# Designing a minibinder for Nucleolar protein 10

The binder covers a broad surface of Nucleolar protein 10, made mostly of strands and loops, where aromatic and aliphatic side chains lie among charged ones.

Target sequence: MQVSSLNEVKIYSLSAGRSLPEWLSDRKKRALQKKDVDIRRRIELIQDFEMPTVSTKIKVSRDGQYIMAVGTYKPRIRCYDTYQLSQKFERCLDSEVVTFEILSDDYSKIVFLQCDRYVEFHSQHGHYYRTRIPKFGRDFSYHYPSCDLYFVGASSEVYRLNLEQGRFLNSLQTDASENNVCDINPVHYLFATGTAEGKVECWDPRTRNRVGLLDCALSSVTADTEVDCLPSISALKFDGALNMAVGTSTGQVLLYDLRSSNPLIVKDHQYGLPIKSIQFQHQLDLIISADSRIIKMWNKDTGKIFTSMEPEYDINDVCLYPNSGMLPVFMSYLIQKGKKRTLSFPDKSEHTF

The starting binder has 87 residues: GFSLDDILRLIRDDDYDYNEEAVDYDDLDEEEQERQRRPMRAFVRHLRNDPSWRFGRELRRYLRDFDDDDEDDLERLLDQFRPFRFR

Predicted starting complex, target first:
Amino acid sequence: MQVSSLNEVKIYSLSAGRSLPEWLSDRKKRALQKKDVDIRRRIELIQDFEMPTVSTKIKVSRDGQYIMAVGTYKPRIRCYDTYQLSQKFERCLDSEVVTFEILSDDYSKIVFLQCDRYVEFHSQHGHYYRTRIPKFGRDFSYHYPSCDLYFVGASSEVYRLNLEQGRFLNSLQTDASENNVCDINPVHYLFATGTAEGKVECWDPRTRNRVGLLDCALSSVTADTEVDCLPSISALKFDGALNMAVGTSTGQVLLYDLRSSNPLIVKDHQYGLPIKSIQFQHQLDLIISADSRIIKMWNKDTGKIFTSMEPEYDINDVCLYPNSGMLPVFMSYLIQKGKKRTLSFPDKSEHTF
Amino acid sequence: GFSLDDILRLIRDDDYDYNEEAVDYDDLDEEEQERQRRPMRAFVRHLRNDPSWRFGRELRRYLRDFDDDDEDDLERLLDQFRPFRFR
Repeated sequence: MQVSSLNEVKIYSLSAGRSLPEWLSDRKKRALQKKDVDIRRRIELIQDFEMPTVSTKIKVSRDGQYIMAVGTYKPRIRCYDTYQLSQKFERCLDSEVVTFEILSDDYSKIVFLQCDRYVEFHSQHGHYYRTRIPKFGRDFSYHYPSCDLYFVGASSEVYRLNLEQGRFLNSLQTDASENNVCDINPVHYLFATGTAEGKVECWDPRTRNRVGLLDCALSSVTADTEVDCLPSISALKFDGALNMAVGTSTGQVLLYDLRSSNPLIVKDHQYGLPIKSIQFQHQLDLIISADSRIIKMWNKDTGKIFTSMEPEYDINDVCLYPNSGMLPVFMSYLIQKGKKRTLSFPDKSEHTF
Repeated sequence: GFSLDDILRLIRDDDYDYNEEAVDYDDLDEEEQERQRRPMRAFVRHLRNDPSWRFGRELRRYLRDFDDDDEDDLERLLDQFRPFRFR
């Protein structure tokens, strides 16, 4: 791994490693001592993927044991066991996956939103059920209190599927022409959708009323940049009860406190590329934002860049390992000719990573 | 924007009444509707018993009797909801 500095920001060049056998009973023994290069080269490799027109997604289960990735060219889901550093299973899917969510702590309840409007449910043994939404979907979220899935996509409507009844409920009619991303707050379950018009609408699922509106496109344009077109919302993530980060199609990340309509911080990735992912690393109070070329890690409170990574290949997705005092960053790369890798940074256990 | 009192109301009101009318986008007949309902109900049953989904419920019970007059204590409590680093 190479490190360079530009304007006091460290830029990490990522390198591929190889998988380790799972015979190590004391994984901490590996973390304790062994030297830099051999350990860095033992990054788990996800098999090569060929990417058609749909983005590859990767997620880590909440128990931290399983890494799940979707691929293309024969749509499939692969599950890797992080304790054994081995592939646990691979399942073929009926169509390409737009996104998925792991609803259980492990891999036993997964929901796939597919590019042909189907929503496919997997249990522990694989395909369990599927249904279809009225318009092409782009994102979805699970509302735990009501057991509802909220789907957004190429429609002004947000479709709601009640899993307990197995039926669709009345949709939410947004003011947007289309909705790109959504999220549900983990504390108070407010529903937020990021629109094609560069706004975020906040909805109360209990009353089915819109209770908030943020004009993120306006805030991103007036801050400090000339853009050729109005940005749309490309990423959206709540952090705790009060905060939300919003990514634009023109490369800005806006951090909001829900108590204010003005962003706390506006960060620009500088490449003009859509923000694909926003993650919160709570141990270091960092926001991790990614577009297809760069991952930026910056302090949530000050906005100062902590570090950045510019990998050799395009970034398709980033996720964080949820239960570690360490911060492996898992990334998927798109490589033409079917080579894609998920990398993690093994970090020193007592360090800021 | 939302006030802290607005956030408390979002947390405290946990009565979800599911008497909404169903919408059938695909004109499913009665047999197809039942085939959909049965597996979905079984799918959800395990999720309702999953301890990781109970976290918000426990916080909601703790906050139910919280005194609204103390906004600084409420904000401090909501910040404790961030599991890693506290500011």

All structures and outcomes here are computed, and no affinity is measured. Each round makes replacements in the binder and compares the result with the incumbent, the best design so far.

Round 1. According to the structural model, P39Y/F43M greatly decreases binding. In the incumbent's second helix, P39 rests on target Y128 and Y129, and F43 lies against target K109, V111, F121 and Y128. The variant cannot be placed reliably, so crowding at 39 and a lost aromatic fit at 43 are only guesses. The incumbent stays.

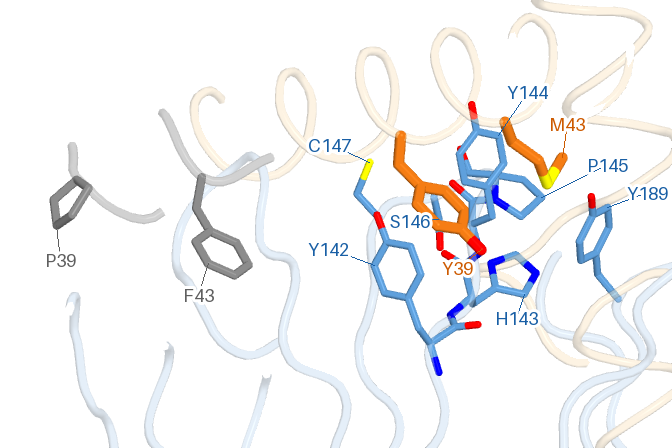
P39Y/F43M overlaid on the earlier pose, with target Y142 through C147 and Y189 drawn; old side chains are gray, new ones orange and target residues blue. In every panel, a dashed line is a polar contact in that particular model; some don't hold up in repeat predictions, and the text doesn't count them.

Round 2. With R9M/L78Y, the binder is predicted to grip much worse. R9, in the first helix, hydrogen-bonds to target R206 through its backbone, and L78, in the fourth, touches target A241. Tyrosine may be too bulky there, but no trustworthy pose emerges to test that. Both replacements are dropped.

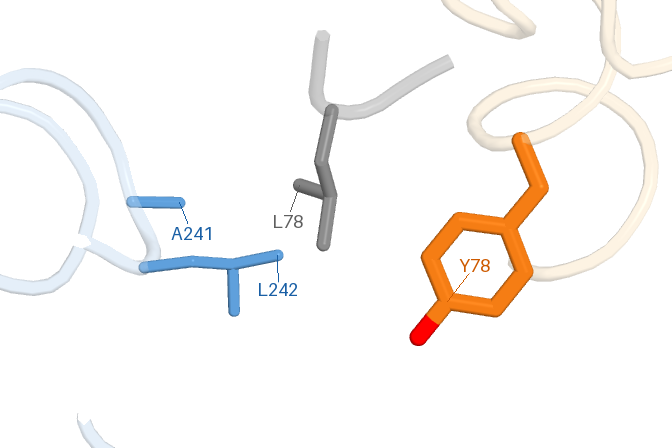
L78Y overlaid on the earlier pose, beside target A241 and L242.

Round 3. The V44N/R85A variant is expected to bind far more strongly than the incumbent. In the second helix, N44 keeps valine's contacts with target C147 and L163 and also reaches E164, a plausible partner for an amide. In the tail, A85 touches target P186, whereas arginine touched H282. Binder R48 trades its salt bridge to target E164 for a hydrogen bond to the target Y144 backbone. Neither replacement can take sole credit, and both carry forward.

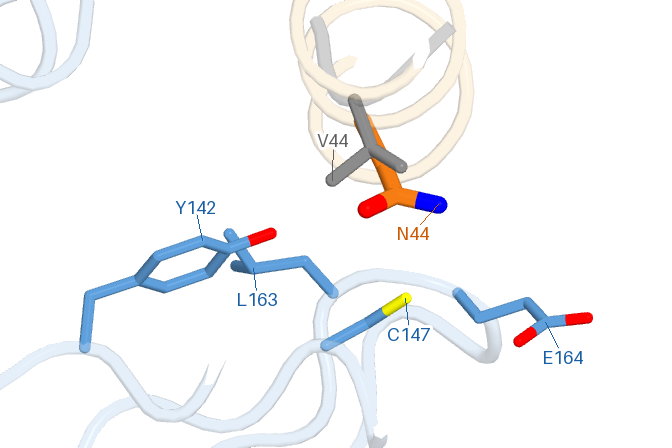
V44N with target Y142, C147, L163 and E164.

Round 4. In the model, Y18L/E21M leaves binding about the same. Both sit in the binder's long loop. Leucine lacks tyrosine's hydroxyl and loses the hydrogen bond to the target P145 backbone, but the main-chain bond to target Q165 survives. Position 21 only grazes the target either way. The incumbent stays.

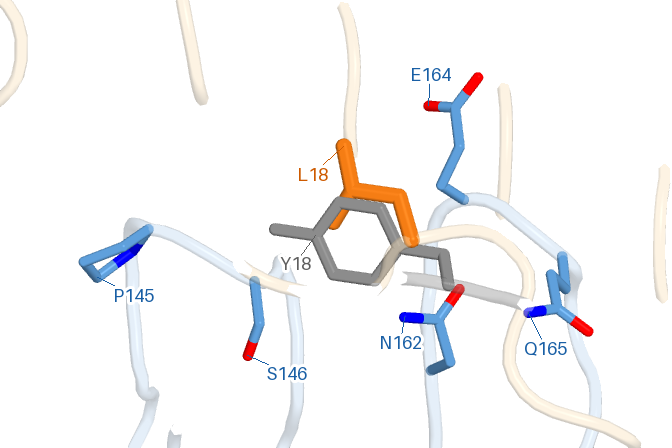
Y18L with target P145, S146 and Q165.

Round 5. With R82P/R87F, the expected grip is worse. Proline in the fourth helix gives up R82's salt bridge to target D239 and its contacts with G240 and H282. Terminal F87 still touches target P186 and removes a positive charge near target R62. The lost salt bridge may outweigh that relief, and the pair is dropped.

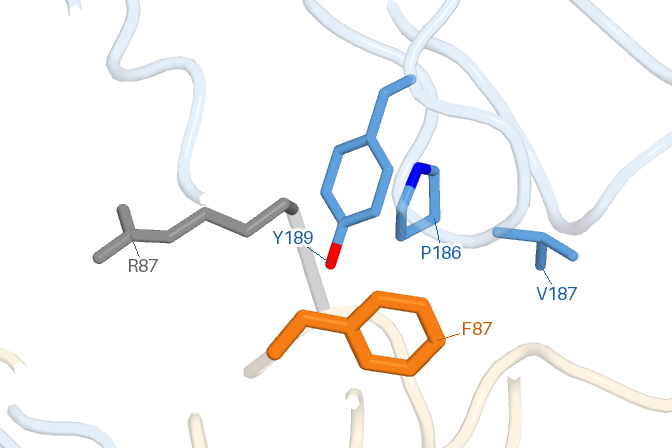
R87F with target P186, V187 and Y189, the old binder overlaid on the new pose.

Round 6. The L47K/A85S variant is predicted to show weaker binding than the incumbent. L47, just past the second helix, nestles against target L103, K109 and Y142, while lysine merely brushes Y144. S85 loses target P186, the pose shifts, and binder R48 lets go of target Y144 and C147. Both spots may prefer nonpolar side chains. Neither replacement is kept.

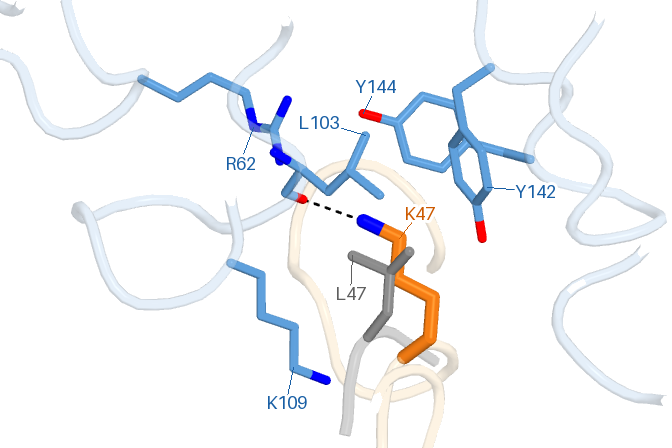
L47K with target L103, K109, Y142 and Y144.

Round 7. The model says D50E/P51L decreases binding. Just before the third helix, D50 touches target S104 and hydrogen-bonds to the D105 backbone. The longer glutamate instead bonds to target S108 and forms a salt bridge with K109, while L51 takes up S104. Binder W53 and R57 lose their links to target L103, Y142 and Y144, which may cost more than the new contacts repay. The incumbent stays.

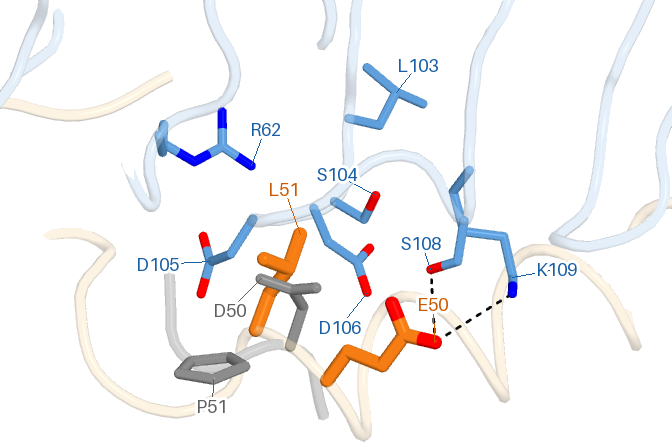
D50E/P51L with target S104, D105, D106, S108 and K109.

Round 8. With R9Y/R57K, the modelled grip is about the same. Y9 lies against target R206, which arginine hardly reached, but binder D13 loses its salt bridge to that residue. In the third helix, K57 touches target Y144 without arginine's hydrogen bond. Gains and losses may cancel, and the pair is not kept.

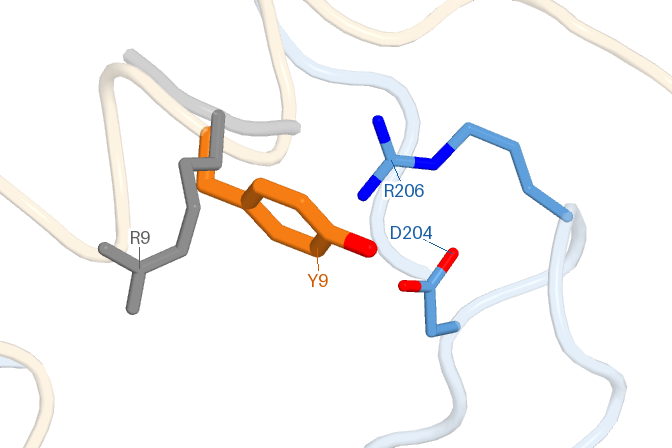
R9Y beside target D204 and R206.

Round 9. L59E/R60E is expected to show far weaker binding than the incumbent. In the third helix, R60 lies against target Y189, a contact glutamate loses. L59 has no lasting target contact, and E59 only skims P186. Arginine probably suits the aromatic ring better, though replacing leucine with an acid could also unsettle the binder's fold. Both are dropped.

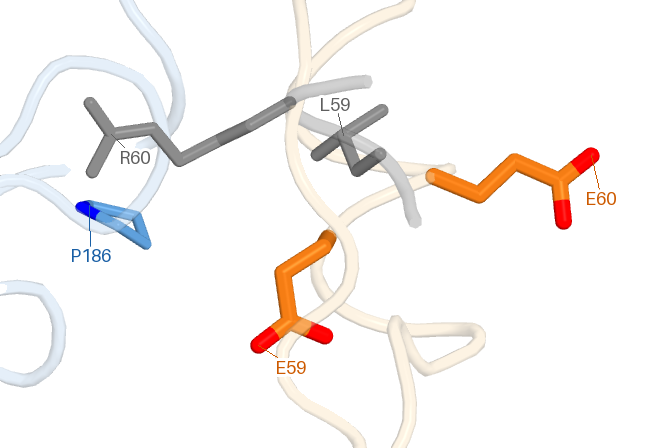
L59E/R60E near target P186, the old binder overlaid on the new pose.

Round 10. According to the model, D26N increases binding. This loop position gives up a salt bridge with target R132, which the neutral amide scarcely touches, so the local contacts do not explain the gain. The second helix may seat better: binder Q36 and R41 gain hydrogen bonds to the backbone of target G166 and E164, and binder M40 reaches target F121. D26N joins the incumbent.

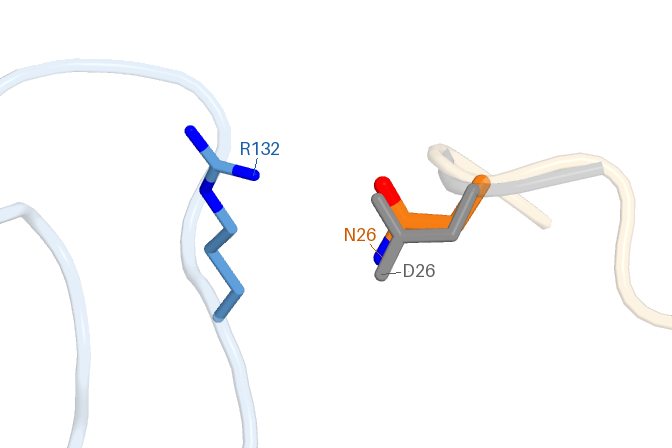
D26N beside target R132.

Round 11. With E21P/P39V, the binder is predicted to grip better. V39 keeps proline's contacts with target Y128 and Y129, and P21 remains at the fringe of the interface. Binder V23 gains side-chain contact with target F168, N26 with T131, and R35 with Y129. Proline may stiffen the loop, or valine may suit the helix better, but the two effects are not separated. Both carry forward.

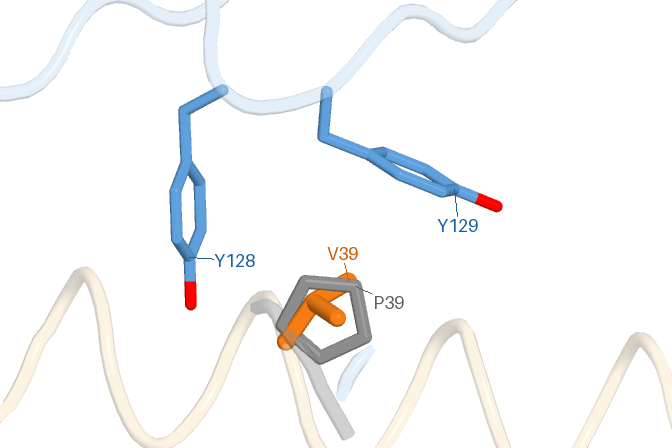
P39V with target Y128 and Y129.

Round 12. The N19E variant is predicted to bind on par with the incumbent. In the long loop, asparagine only grazes target R167, and glutamate finds no regular partner. An opposite charge nearby evidently does not guarantee a salt bridge. The incumbent stays.

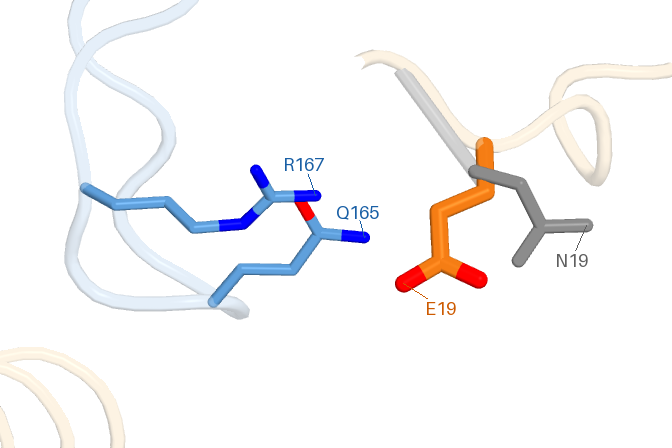
N19E near target Q165 and R167.

Round 13. In the model, A22N leaves binding essentially unaffected. Both side chains rest against target R167. Loop neighbours Y18 and E20 gain hydrogen bonds to the target, yet these bring no clear benefit, and alanine is retained.

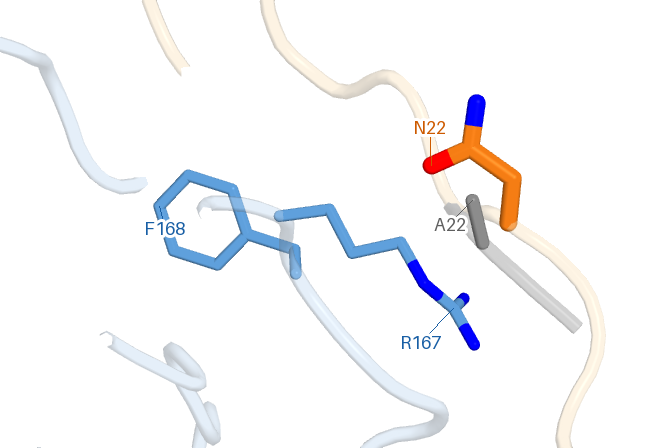
A22N beside target R167 and F168.

Round 14. With I7L/Q36Y, the expected grip is much worse. I7, in the first helix, touches target H188. Q36, in the second, hydrogen-bonds to target Y129 and the G166 backbone. A rigid ring may not fit where that flexible amide does, but the variant's pose is too uncertain to assign blame. Both are dropped.

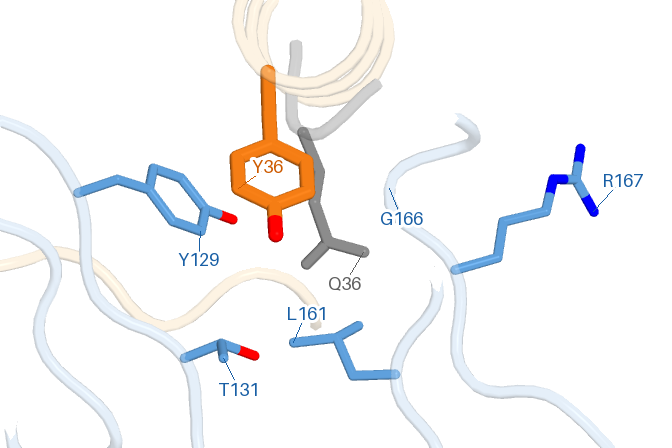
Q36Y with target Y129, T131, L161, G166 and R167.

Round 15. F2S/Y25T is expected to show weaker binding than the incumbent. Near the N-terminus, F2 covers target L190, V211 and L258 and makes a backbone bond with L258, all of which serine loses. In the long loop, T25 keeps target P134 and F168 but loses Y159. Less buried nonpolar surface is the likely cost, and both aromatics stay.

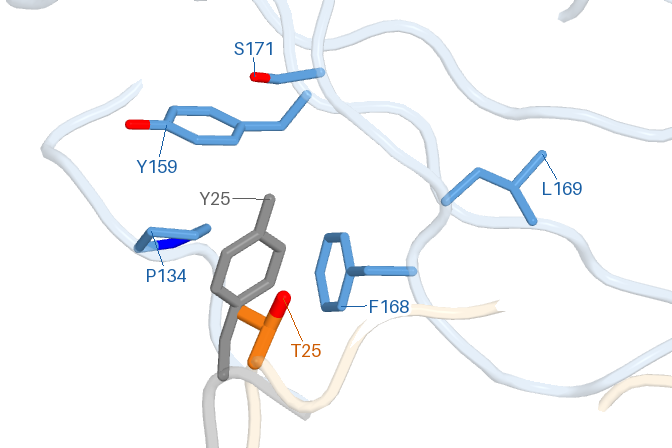
Y25T with target P134, Y159 and F168.

Round 16. According to the model, N44S/R48Q leaves binding about the same. In the incumbent, N44 hydrogen-bonds to target Y142 and E164, and R48 to Y144. Serine retains only target L163, and glutamine touches Y144 without those bonds. The contacts do not explain why the losses cost so little. The incumbent stays.

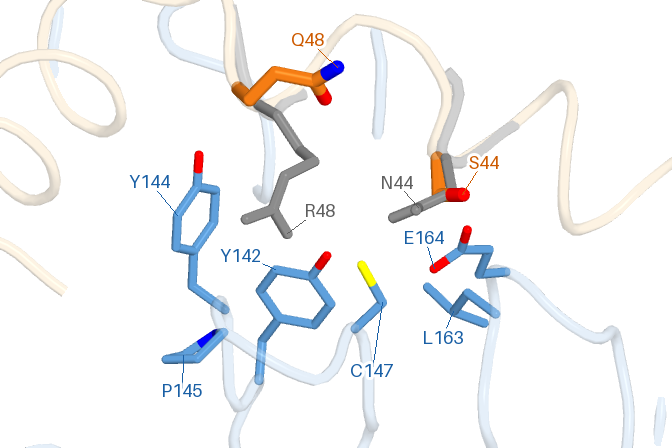
N44S/R48Q with target Y142, Y144, C147, L163 and E164.

The best design is the incumbent from round 11, carrying E21P/D26N/P39V/V44N/R85A. It is predicted to bind far better than the start, with a confidently modelled interface.

Final sequence: GFSLDDILRLIRDDDYDYNEPAVDYNDLDEEEQERQRRVMRAFNRHLRNDPSWRFGRELRRYLRDFDDDDEDDLERLLDQFRPFAFR

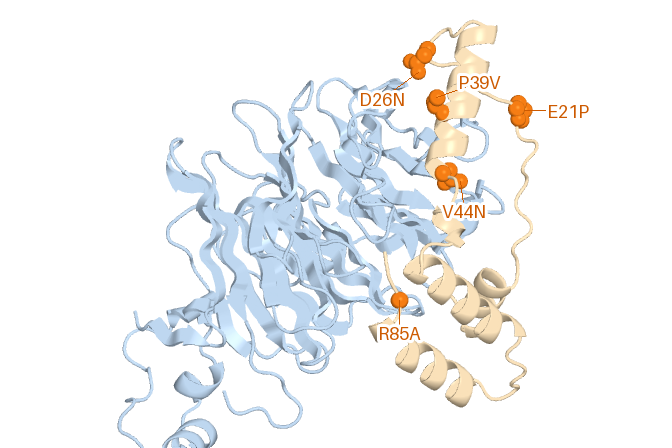
The final complex, with the target pale blue, the binder pale orange and side chains that differ from the start as orange spheres.

What does this target want? The predictions favor nonpolar anchors spread across its surface: binder F2 over target L190, V211 and L258, Y25 against P134, Y159 and F168, M40 and F43 around F121, and L47 beside L103. Binder L78 against target A241 and A85 against P186 complete the set. Among the polar contacts, they favor binder Q36 between target Y129 and G166, the short D50 at the S104 loop, R60 against Y189, and R82 paired with D239.

They also favor a neutral amide over an acid at binder position 26, proline at 21 together with valine at 39, and a small polar residue at 44 alongside alanine at 85. Positions 19 and 22 look tolerant. The changes to avoid appear to be tyrosine at 36, 39 or 78, polar replacements for the nonpolar anchors, acids at 59 and 60, and proline at 82. Each was tried only within a pair, so those warnings remain inferences.